The target is an Lrp/AsnC family transcriptional regulator from Eubacteriales. Its binding site combines a largely nonpolar helix face, neighbouring strands and the loop that follows the helix.

Target sequence: MIGDKERILKLIERDVHATPEEIAVMIGKDKAYVQEILDECVQNQTILGQKTIIDWEKTERELVSAIIELKVTPQRGSGFDRISERIYQYDEISSVYLVSGGFDIAVIVEGKTVKEVALFVAEKLAPMDEVISTATHFILKKYKAEGVILNNKMEDDREVITL

The starting design is a 76-residue minibinder that meets this site with two helices: SNLTIDEQMAALKAEFAPIFESLGKILARLQRKLAAAGGKNHKGWKNYVQMFKSLMASVLELYNNRMGELKVKKAQ

Modelled complex:
């Protein structure tokens, strides 16, 4: 069942510039009502924060990302939760997912250099006792992330057309 | 960038060489531990060796992709 809270949250998720005033108009409610719902969502951690999506390939800063497949031995009583909690404590980890299929946990590792990412996997993830196997997939190019298309601008030398 | 394509290729080799060296030393140490245990798979030593071989292969693939992009630019 979808109520006013879910409608408000969808609007905020899709439009970073949506104001409580604009949301109120869109859903036919008072601004104060919308603001109260938003404040409650922040207080109870339904809204966790905001993140700017940056195409680092268009900057001079390097960002190296890798997808890591982990196959792990589940712990009695805790399943995968305890090992996942140990994994996500590392600052190099941007995402941790329990997945279905041929491996158990998908991890996204990010660093400033290839060396940082490779050595993190080698020295922090692979030695964990619960880890049966790892497979590392460096991300060669990001096409879309978090619903945002990452657009490569081309140098436009070829727009000059012969007549 | 102020670097020629040849200079960029040399810089790429210089970036990756110490990574392969570091991973290779770790792998060699693990292989010696496995041999000293008579090939016995205590705590999955064989799996651990395979994980490092896989990681090194992934790093090599990344290197080859980046070098290939530079070679395409040089040919233009």
């Amino acid at each position: 069942m979808i109520g006013d809270k879910e409608r408000i949250l969808k609007l905020i998720e899709r439009d970073v510039h949506a104001t409580p005033e604009e949301i109120a108009v869109m859903i036919g409610k008072d601004k104060a009502y919308v603001q109260e719902i938003l404040d409650e969502c922040v207080q109870n951690q339904t809204i966790l924060g905001q993140k700017t999506i940056i195409d680092w390939e268009k900057t001079e800063r390097e960002l190296v990302s890798a997808i890591i497949e982990l196959k792990v031995t589940p712990q009695r009583g805790s399943g995968f939760d305890r090992i996942s909690e140990r994994i996500y404590q590392y600052d190099e980890i941007s995402s941790v997912y329990l997945v279905s299929g041929g491996f158990d946990i998908a991890v996204i590792v990010e660093g400033k250099t290839v060396k940082e990412v490779a050595l993190f996997v080698a020295e922090k993830l692979a030695p964990m006792d619960e880890v049966i196997s790892t497979a590392t997939h460096f991300i060669l190019k990001k096409y879309k992330a978090e619903g945002v298309i990452l657009n490569n601008k081309m140098e436009d030398d070829r727009e000059v057309i012969t007549l | 960038s102020n670097l020629t394509i040849d200079e960029q290729m040399a810089a790429l080799k210089a970036e990756f060489a110490p990574i392969f060296e570091s991973l290779g030393k770790i792998l060699a140490r693990l292989q010696r531990k496995l041999a000293a245990a008579g090939g016995k798979n205590h705590k999955g030593w064989k799996n651990y060796v395979q994980m490092f071989k896989s990681l090194m292969a992934s790093v090599l693939e990344l290197y080859n992709n980046r070098m290939g992009e530079l070679k395409v630019k040089k040919a233009q």

All structures and binding effects here are computed, and only experiments could confirm them. Every swap is made in the binder, and each variant is compared with the parent sequence, meaning the best design so far.

## Variant 1: Asn47

Problem: What follows from valine in place of Asn47, in helix 2?

Solution: The swap is predicted to impair binding and is dropped. Asn47 only grazes target Ile132, yet the variant cannot be placed reliably on the target. So slight a contact does not explain this, though valine's low preference for helices may contribute.

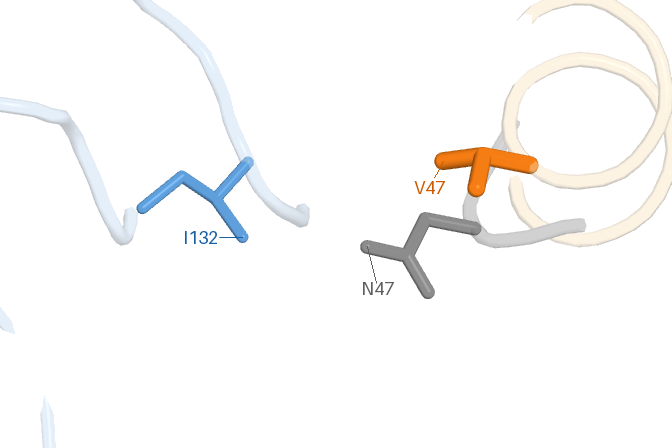
Valine (orange) in place of Asn47 (gray), with target Ile132 (blue). Here and below, any dashes link polar atoms that lie close in one sampled model; the description keeps to bonds found in a majority of the models.

## Variant 2: Leu55

Problem: How does glutamine in place of Leu55, in helix 2, fare?

Solution: It is predicted to be neutral, so leucine stays. Leu55 nestles among target Ala118, Val121, Ala122 and Thr136. Glutamine loses the Ala122 contact but hydrogen-bonds to Thr136 and the Ala118 backbone, which may offset the cost of burying a polar group.

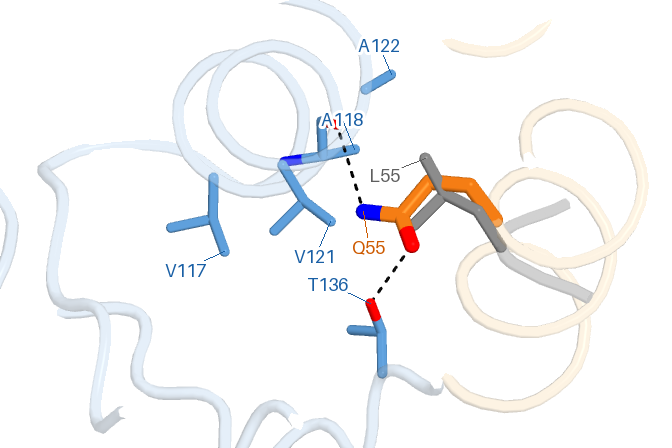
Glutamine in place of Leu55, with target Ala118, Val121, Ala122 and Thr136.

## Variant 3: Leu62

Problem: What does proline in place of the binder's Leu62 do?

Solution: Predicted affinity is far lower, and the swap is discarded. Leucine rests against target Val114 and Phe138, whereas the variant has no dependable modelled position. Proline lacks a backbone amide hydrogen, so it probably disrupts helix 2 as well as removing nonpolar bulk.

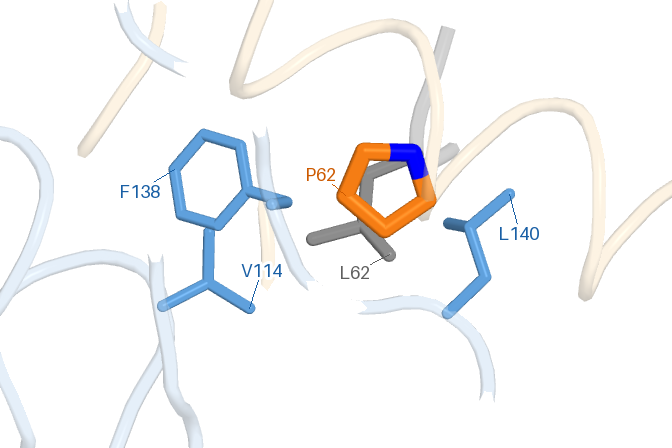
Proline in place of Leu62, overlaid on the parent's pose, with target Val114, Phe138 and Leu140.

## Variant 4: Ser22, Lys25 and Gln50

Problem: What happens with aspartate in place of Ser22, proline in place of Lys25 and lysine in place of Gln50?

Solution: The variant scores level with the parent sequence, which stays. In helix 1, position 22 trades a glancing contact with target Leu119 for packing and a salt bridge with target Lys115. Positions 25 and 50 make no lasting contact before or after. Binder Arg66 loses its salt bridge to target Glu62, so gains and losses may cancel.

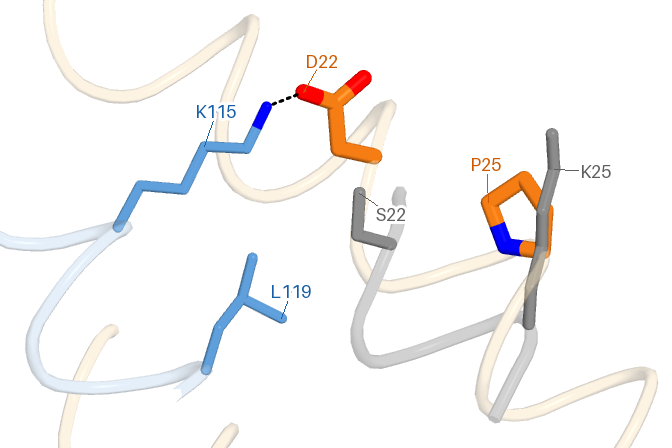
Aspartate in place of Ser22 and proline in place of Lys25, with target Lys115 and Leu119.

## Variant 5: Ile19

Problem: How does valine in place of Ile19, in helix 1, compare?

Solution: Predicted affinity is about the same, and isoleucine remains. Both branched side chains lie against target Val114 and Lys115, suggesting that the smaller one suffices here. Binder Arg66 again loses its salt bridge, at no evident cost.

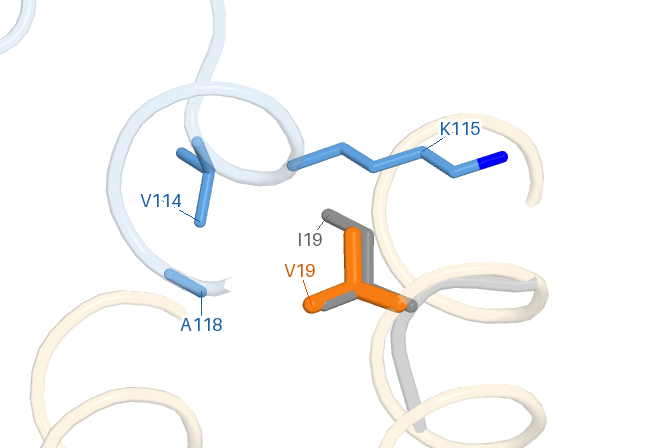
Valine in place of Ile19, with target Val114, Lys115 and Ala118.

## Variant 6: Pro18

Problem: What is the effect of aspartate in place of Pro18, in helix 1?

Solution: It is predicted to improve binding greatly, and this variant becomes the parent sequence. Proline has no stable partner on the target, while aspartate forms a salt bridge with target Lys115. The charge pair and a more regular helix without proline could both contribute.

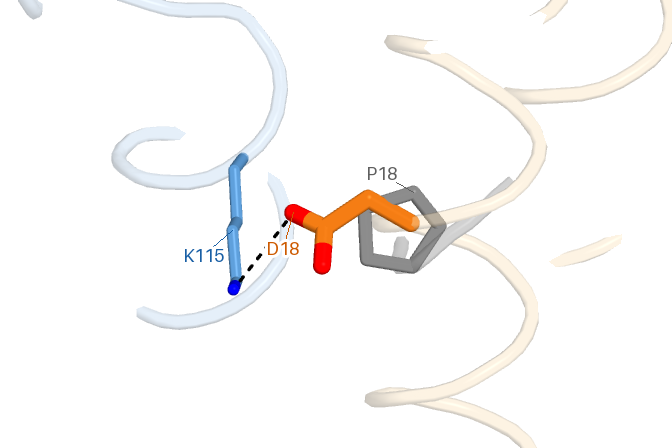
Aspartate in place of Pro18, with target Lys115.

## Variant 7: Arg66

Problem: What comes of phenylalanine in place of Arg66, in helix 2?

Solution: The variant underperforms in silico and is set aside. Arginine pairs with target Glu62, whereas the ring merely brushes target Leu140. That bridge also disappears in neutral variants, so a large nonpolar group left with little to pack against may be the greater cost.

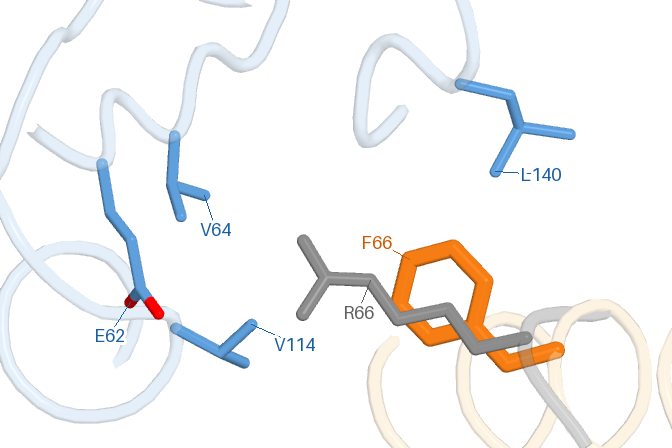
Phenylalanine in place of Arg66, with target Glu62 and Leu140.

## Variant 8: Ser58

Problem: How does the design respond to lysine in place of Ser58, in helix 2?

Solution: The swap is predicted to be deleterious, so serine stays. Serine fits against target Thr136 and Phe138 and hydrogen-bonds to the Thr136 backbone. Lysine keeps only the Phe138 contact, suggesting that a short hydroxyl side chain suits this strand better.

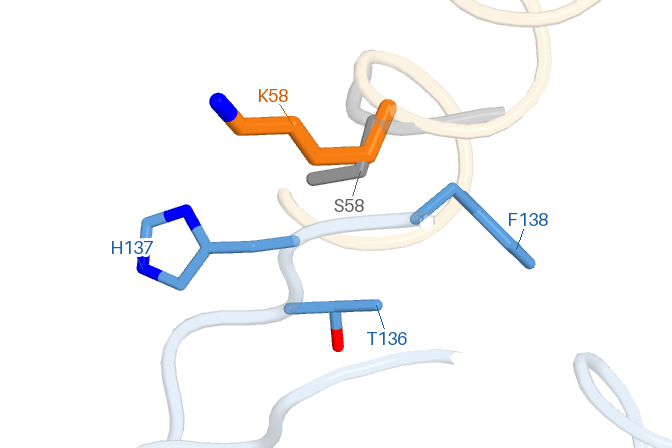
Lysine in place of Ser58, with target Thr136, His137 and Phe138.

## Variant 9: Leu23, Phe52 and Val59

Problem: What results from phenylalanine in place of Leu23, serine in place of Phe52 and alanine in place of Val59?

Solution: The set is predicted to be neutral and is not kept. Leu23 hardly reaches target Leu119, but Phe23 covers target Ala118 and Ala122, perhaps compensating as position 52 lets go of Ala122. Ala59 still meets target Phe138. Binder Ser54 and Ser58 gain hydrogen bonds to the target's strand backbone, while binder Tyr48 loses one to the backbone of target Ala122.

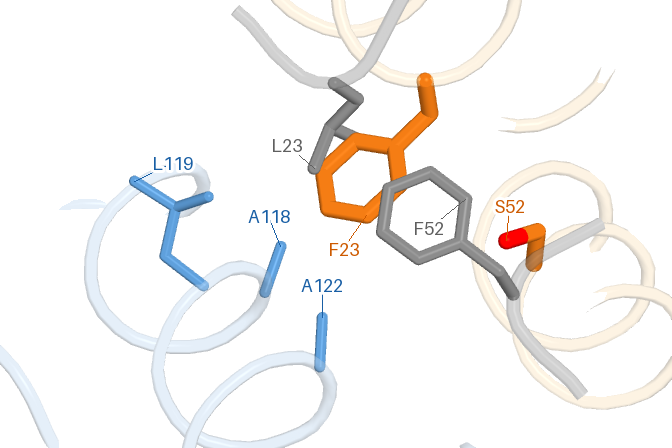
Phenylalanine in place of Leu23 and serine in place of Phe52, with target Ala118, Leu119 and Ala122.

## Variant 10: Glu15

Problem: What does arginine in place of Glu15, in helix 1, do?

Solution: Predicted affinity is lower, and glutamate stays. Glu15 sits near the like-charged target Glu62, and arginine turns that repulsion into a salt bridge. The contacts look favorable and do not explain the result.

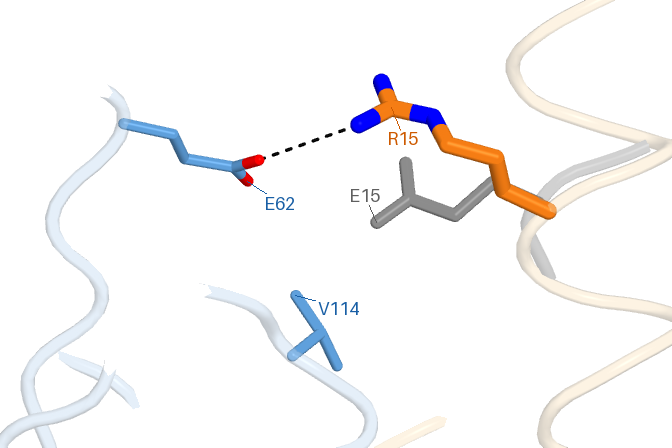
Arginine in place of Glu15, with target Glu62 and Val114.

## Variant 11: Gly44

Problem: How does tyrosine in place of Gly44, in helix 2, fare?

Solution: The variant outperforms the parent sequence in silico and replaces it. Glycine makes no persistent contact, while tyrosine leans on target Pro127 and hydrogen-bonds to its backbone. Reaching this loop probably helps, and replacing flexible glycine may also steady the helix.

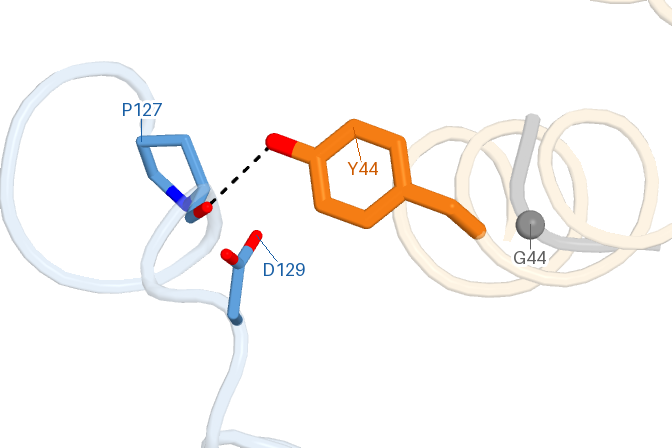
Tyrosine in place of Gly44, with target Pro127 and Asp129.

## Variant 12: Arg29, Tyr48 and Asn65

Problem: What follows from lysine in place of Arg29, lysine in place of Tyr48 and isoleucine in place of Asn65?

Solution: Predicted binding is essentially unchanged, so the parent sequence stands. In helix 2, Tyr48 hydrogen-bonds to the backbone of target Ala122 and lies against Ala126 and Pro127. Lys48 instead bonds to the backbones of target Ala126, Met128 and Val131. Position 29 stays out of contact, and position 65 stays against target Leu140. Binder Tyr44 leaves target Pro127 for Asp129, and binder Ser22 loses a hydrogen bond to target Lys115, so the exchanges may balance.

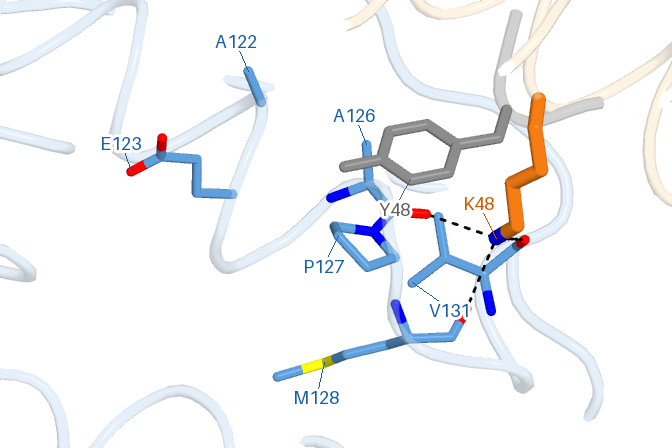
Lysine in place of Tyr48, with target Ala122, Ala126, Pro127, Met128 and Val131.

## Variant 13: Ser1, Ile19 and Leu23

Problem: What happens with histidine in place of Ser1, leucine in place of Ile19 and methionine in place of Leu23?

Solution: The variant scores about even with the parent sequence and is not adopted. Leu19 preserves the packing against target Val114 and Lys115. Position 1 remains unengaged, and Met23 gives up only a faint contact with target Leu119. Binder Glu15 and Arg66 both cease to interact with target Glu62, removing a repulsion and an attraction together.

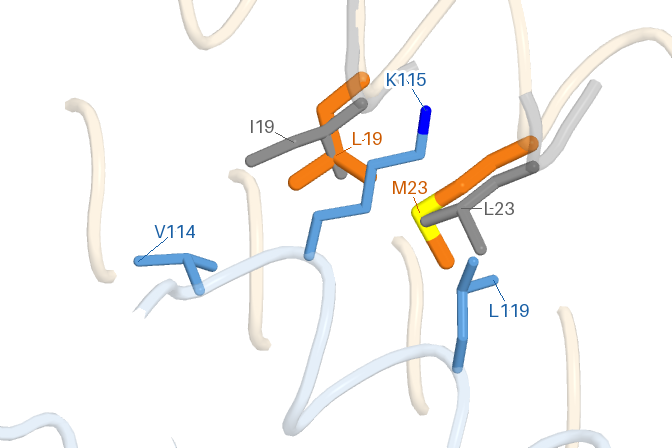
Leucine in place of Ile19 and methionine in place of Leu23, with target Val114, Lys115 and Leu119.

## Variant 14: Ser54

Problem: What is the effect of aspartate in place of Ser54, in helix 2?

Solution: It is predicted to be neutral, and serine remains. Serine just skims target Thr134 and aspartate holds no contact, so little seems to be at stake.

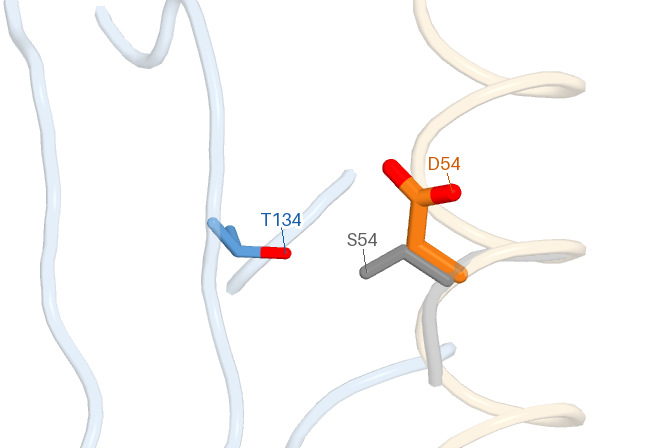
Aspartate in place of Ser54, with target Thr134.

## Variant 15: Ile19, Ser58 and Asn65

Problem: How do valine in place of Ile19, alanine in place of Ser58 and tyrosine in place of Asn65 act together?

Solution: They are predicted to impair binding and are dropped. Val19 keeps target Lys115 but loses Val114, Tyr65 still meets target Leu140, and binder Tyr44 stops packing against target Pro127. Ala58 packs as serine does but lacks the hydroxyl that bonds to target Thr136. That loss echoes variant 8 and is a plausible cause, although no swap is isolated here.

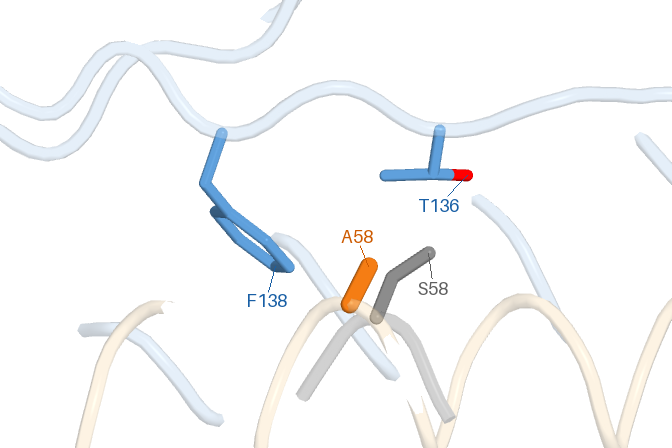
Alanine in place of Ser58, with target Thr136 and Phe138.

## Variant 16: Ile19, Leu23 and Leu62

Problem: What comes of tryptophan in place of Ile19 and phenylalanine in place of both Leu23 and Leu62?

Solution: The variant scores below the parent sequence and is left behind. Trp19 retains the old contacts, Phe23 spreads over target Lys115, Ala118 and Leu119, and Phe62 adds target Leu140 to Val114 and Phe138. However, binder Phe16 loses target Val114, and binder Arg66 trades its salt bridge for a hydrogen bond to the target backbone. Together, the rings may crowd their neighbours.

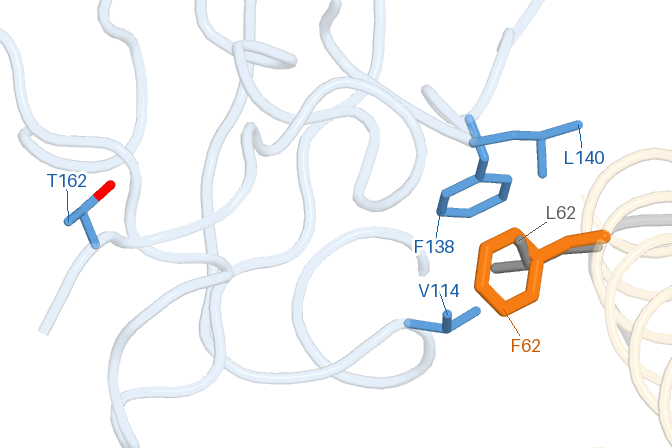
Phenylalanine in place of Leu62, with target Val114, Phe138 and Leu140.

## Variant 17: Tyr48, Phe52 and Asn65

Problem: What results from lysine in place of Tyr48, glutamine in place of Phe52 and isoleucine in place of Asn65?

Solution: Predicted affinity is higher, and all three swaps are kept. Lys48 hydrogen-bonds to the backbones of target Ala126, Met128 and Val131, this time preserving the packing against Ala126 and Pro127. Gln52 has only a marginal contact with target Ala122, where the ring sits in the parent. Ile65 stays against target Leu140, binder Leu23 gains target Ala118, and binder Tyr44 bonds to target Asp129. Neutral variant 12 differs only at positions 29 and 52, so Gln52 may help Lys48 settle against the loop, but the gain belongs to the combination.

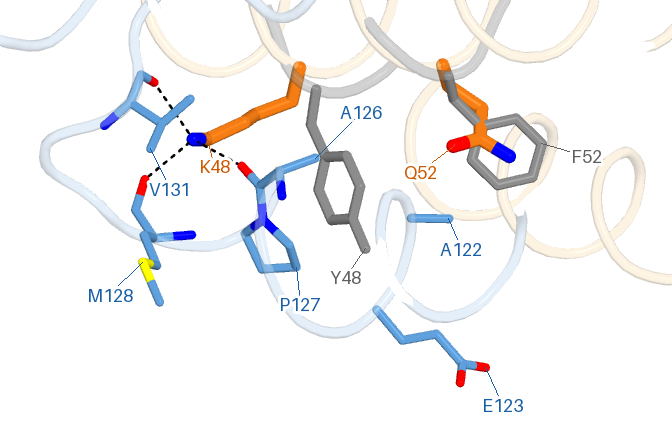
Lysine in place of Tyr48 and glutamine in place of Phe52, with target Ala122, Ala126, Pro127, Met128 and Val131.

## What the target favors

Variant 17 is the best design overall and scores far above the start in silico. It carries Asp18, Tyr44, Lys48, Gln52 and Ile65.

Final sequence: SNLTIDEQMAALKAEFADIFESLGKILARLQRKLAAAGGKNHKYWKNKVQMQKSLMASVLELYNIRMGELKVKKAQ

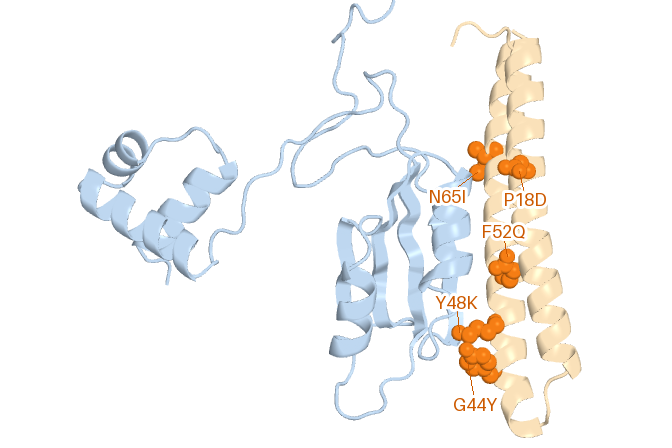
The final complex, with the target pale blue, the binder pale orange and side chains that differ from the start as orange spheres.

The predictions favor a nonpolar core, with binder Phe16, Ile19 and Leu23 on the target helix, Met51 and Leu55 reaching across to the strand, and Val59, Leu62 and Ile65 around target Phe138 and Leu140. Within that core, they favor a small hydroxyl at position 58 to bond with the target backbone.

At the rim, the models favor an acidic residue at position 18 facing target Lys115 and a tyrosine at 44 reaching the loop. Lysine at 48, whose amino group suits backbone carbonyls, is favored in company with Gln52 and Ile65.

The predictions argue against proline at 62, valine at 47, arginine at 15, phenylalanine at 66, replacing Ser58, and placing aromatic rings at 19, 23 and 62 together. An added salt bridge or broader packing does not by itself ensure higher predicted affinity.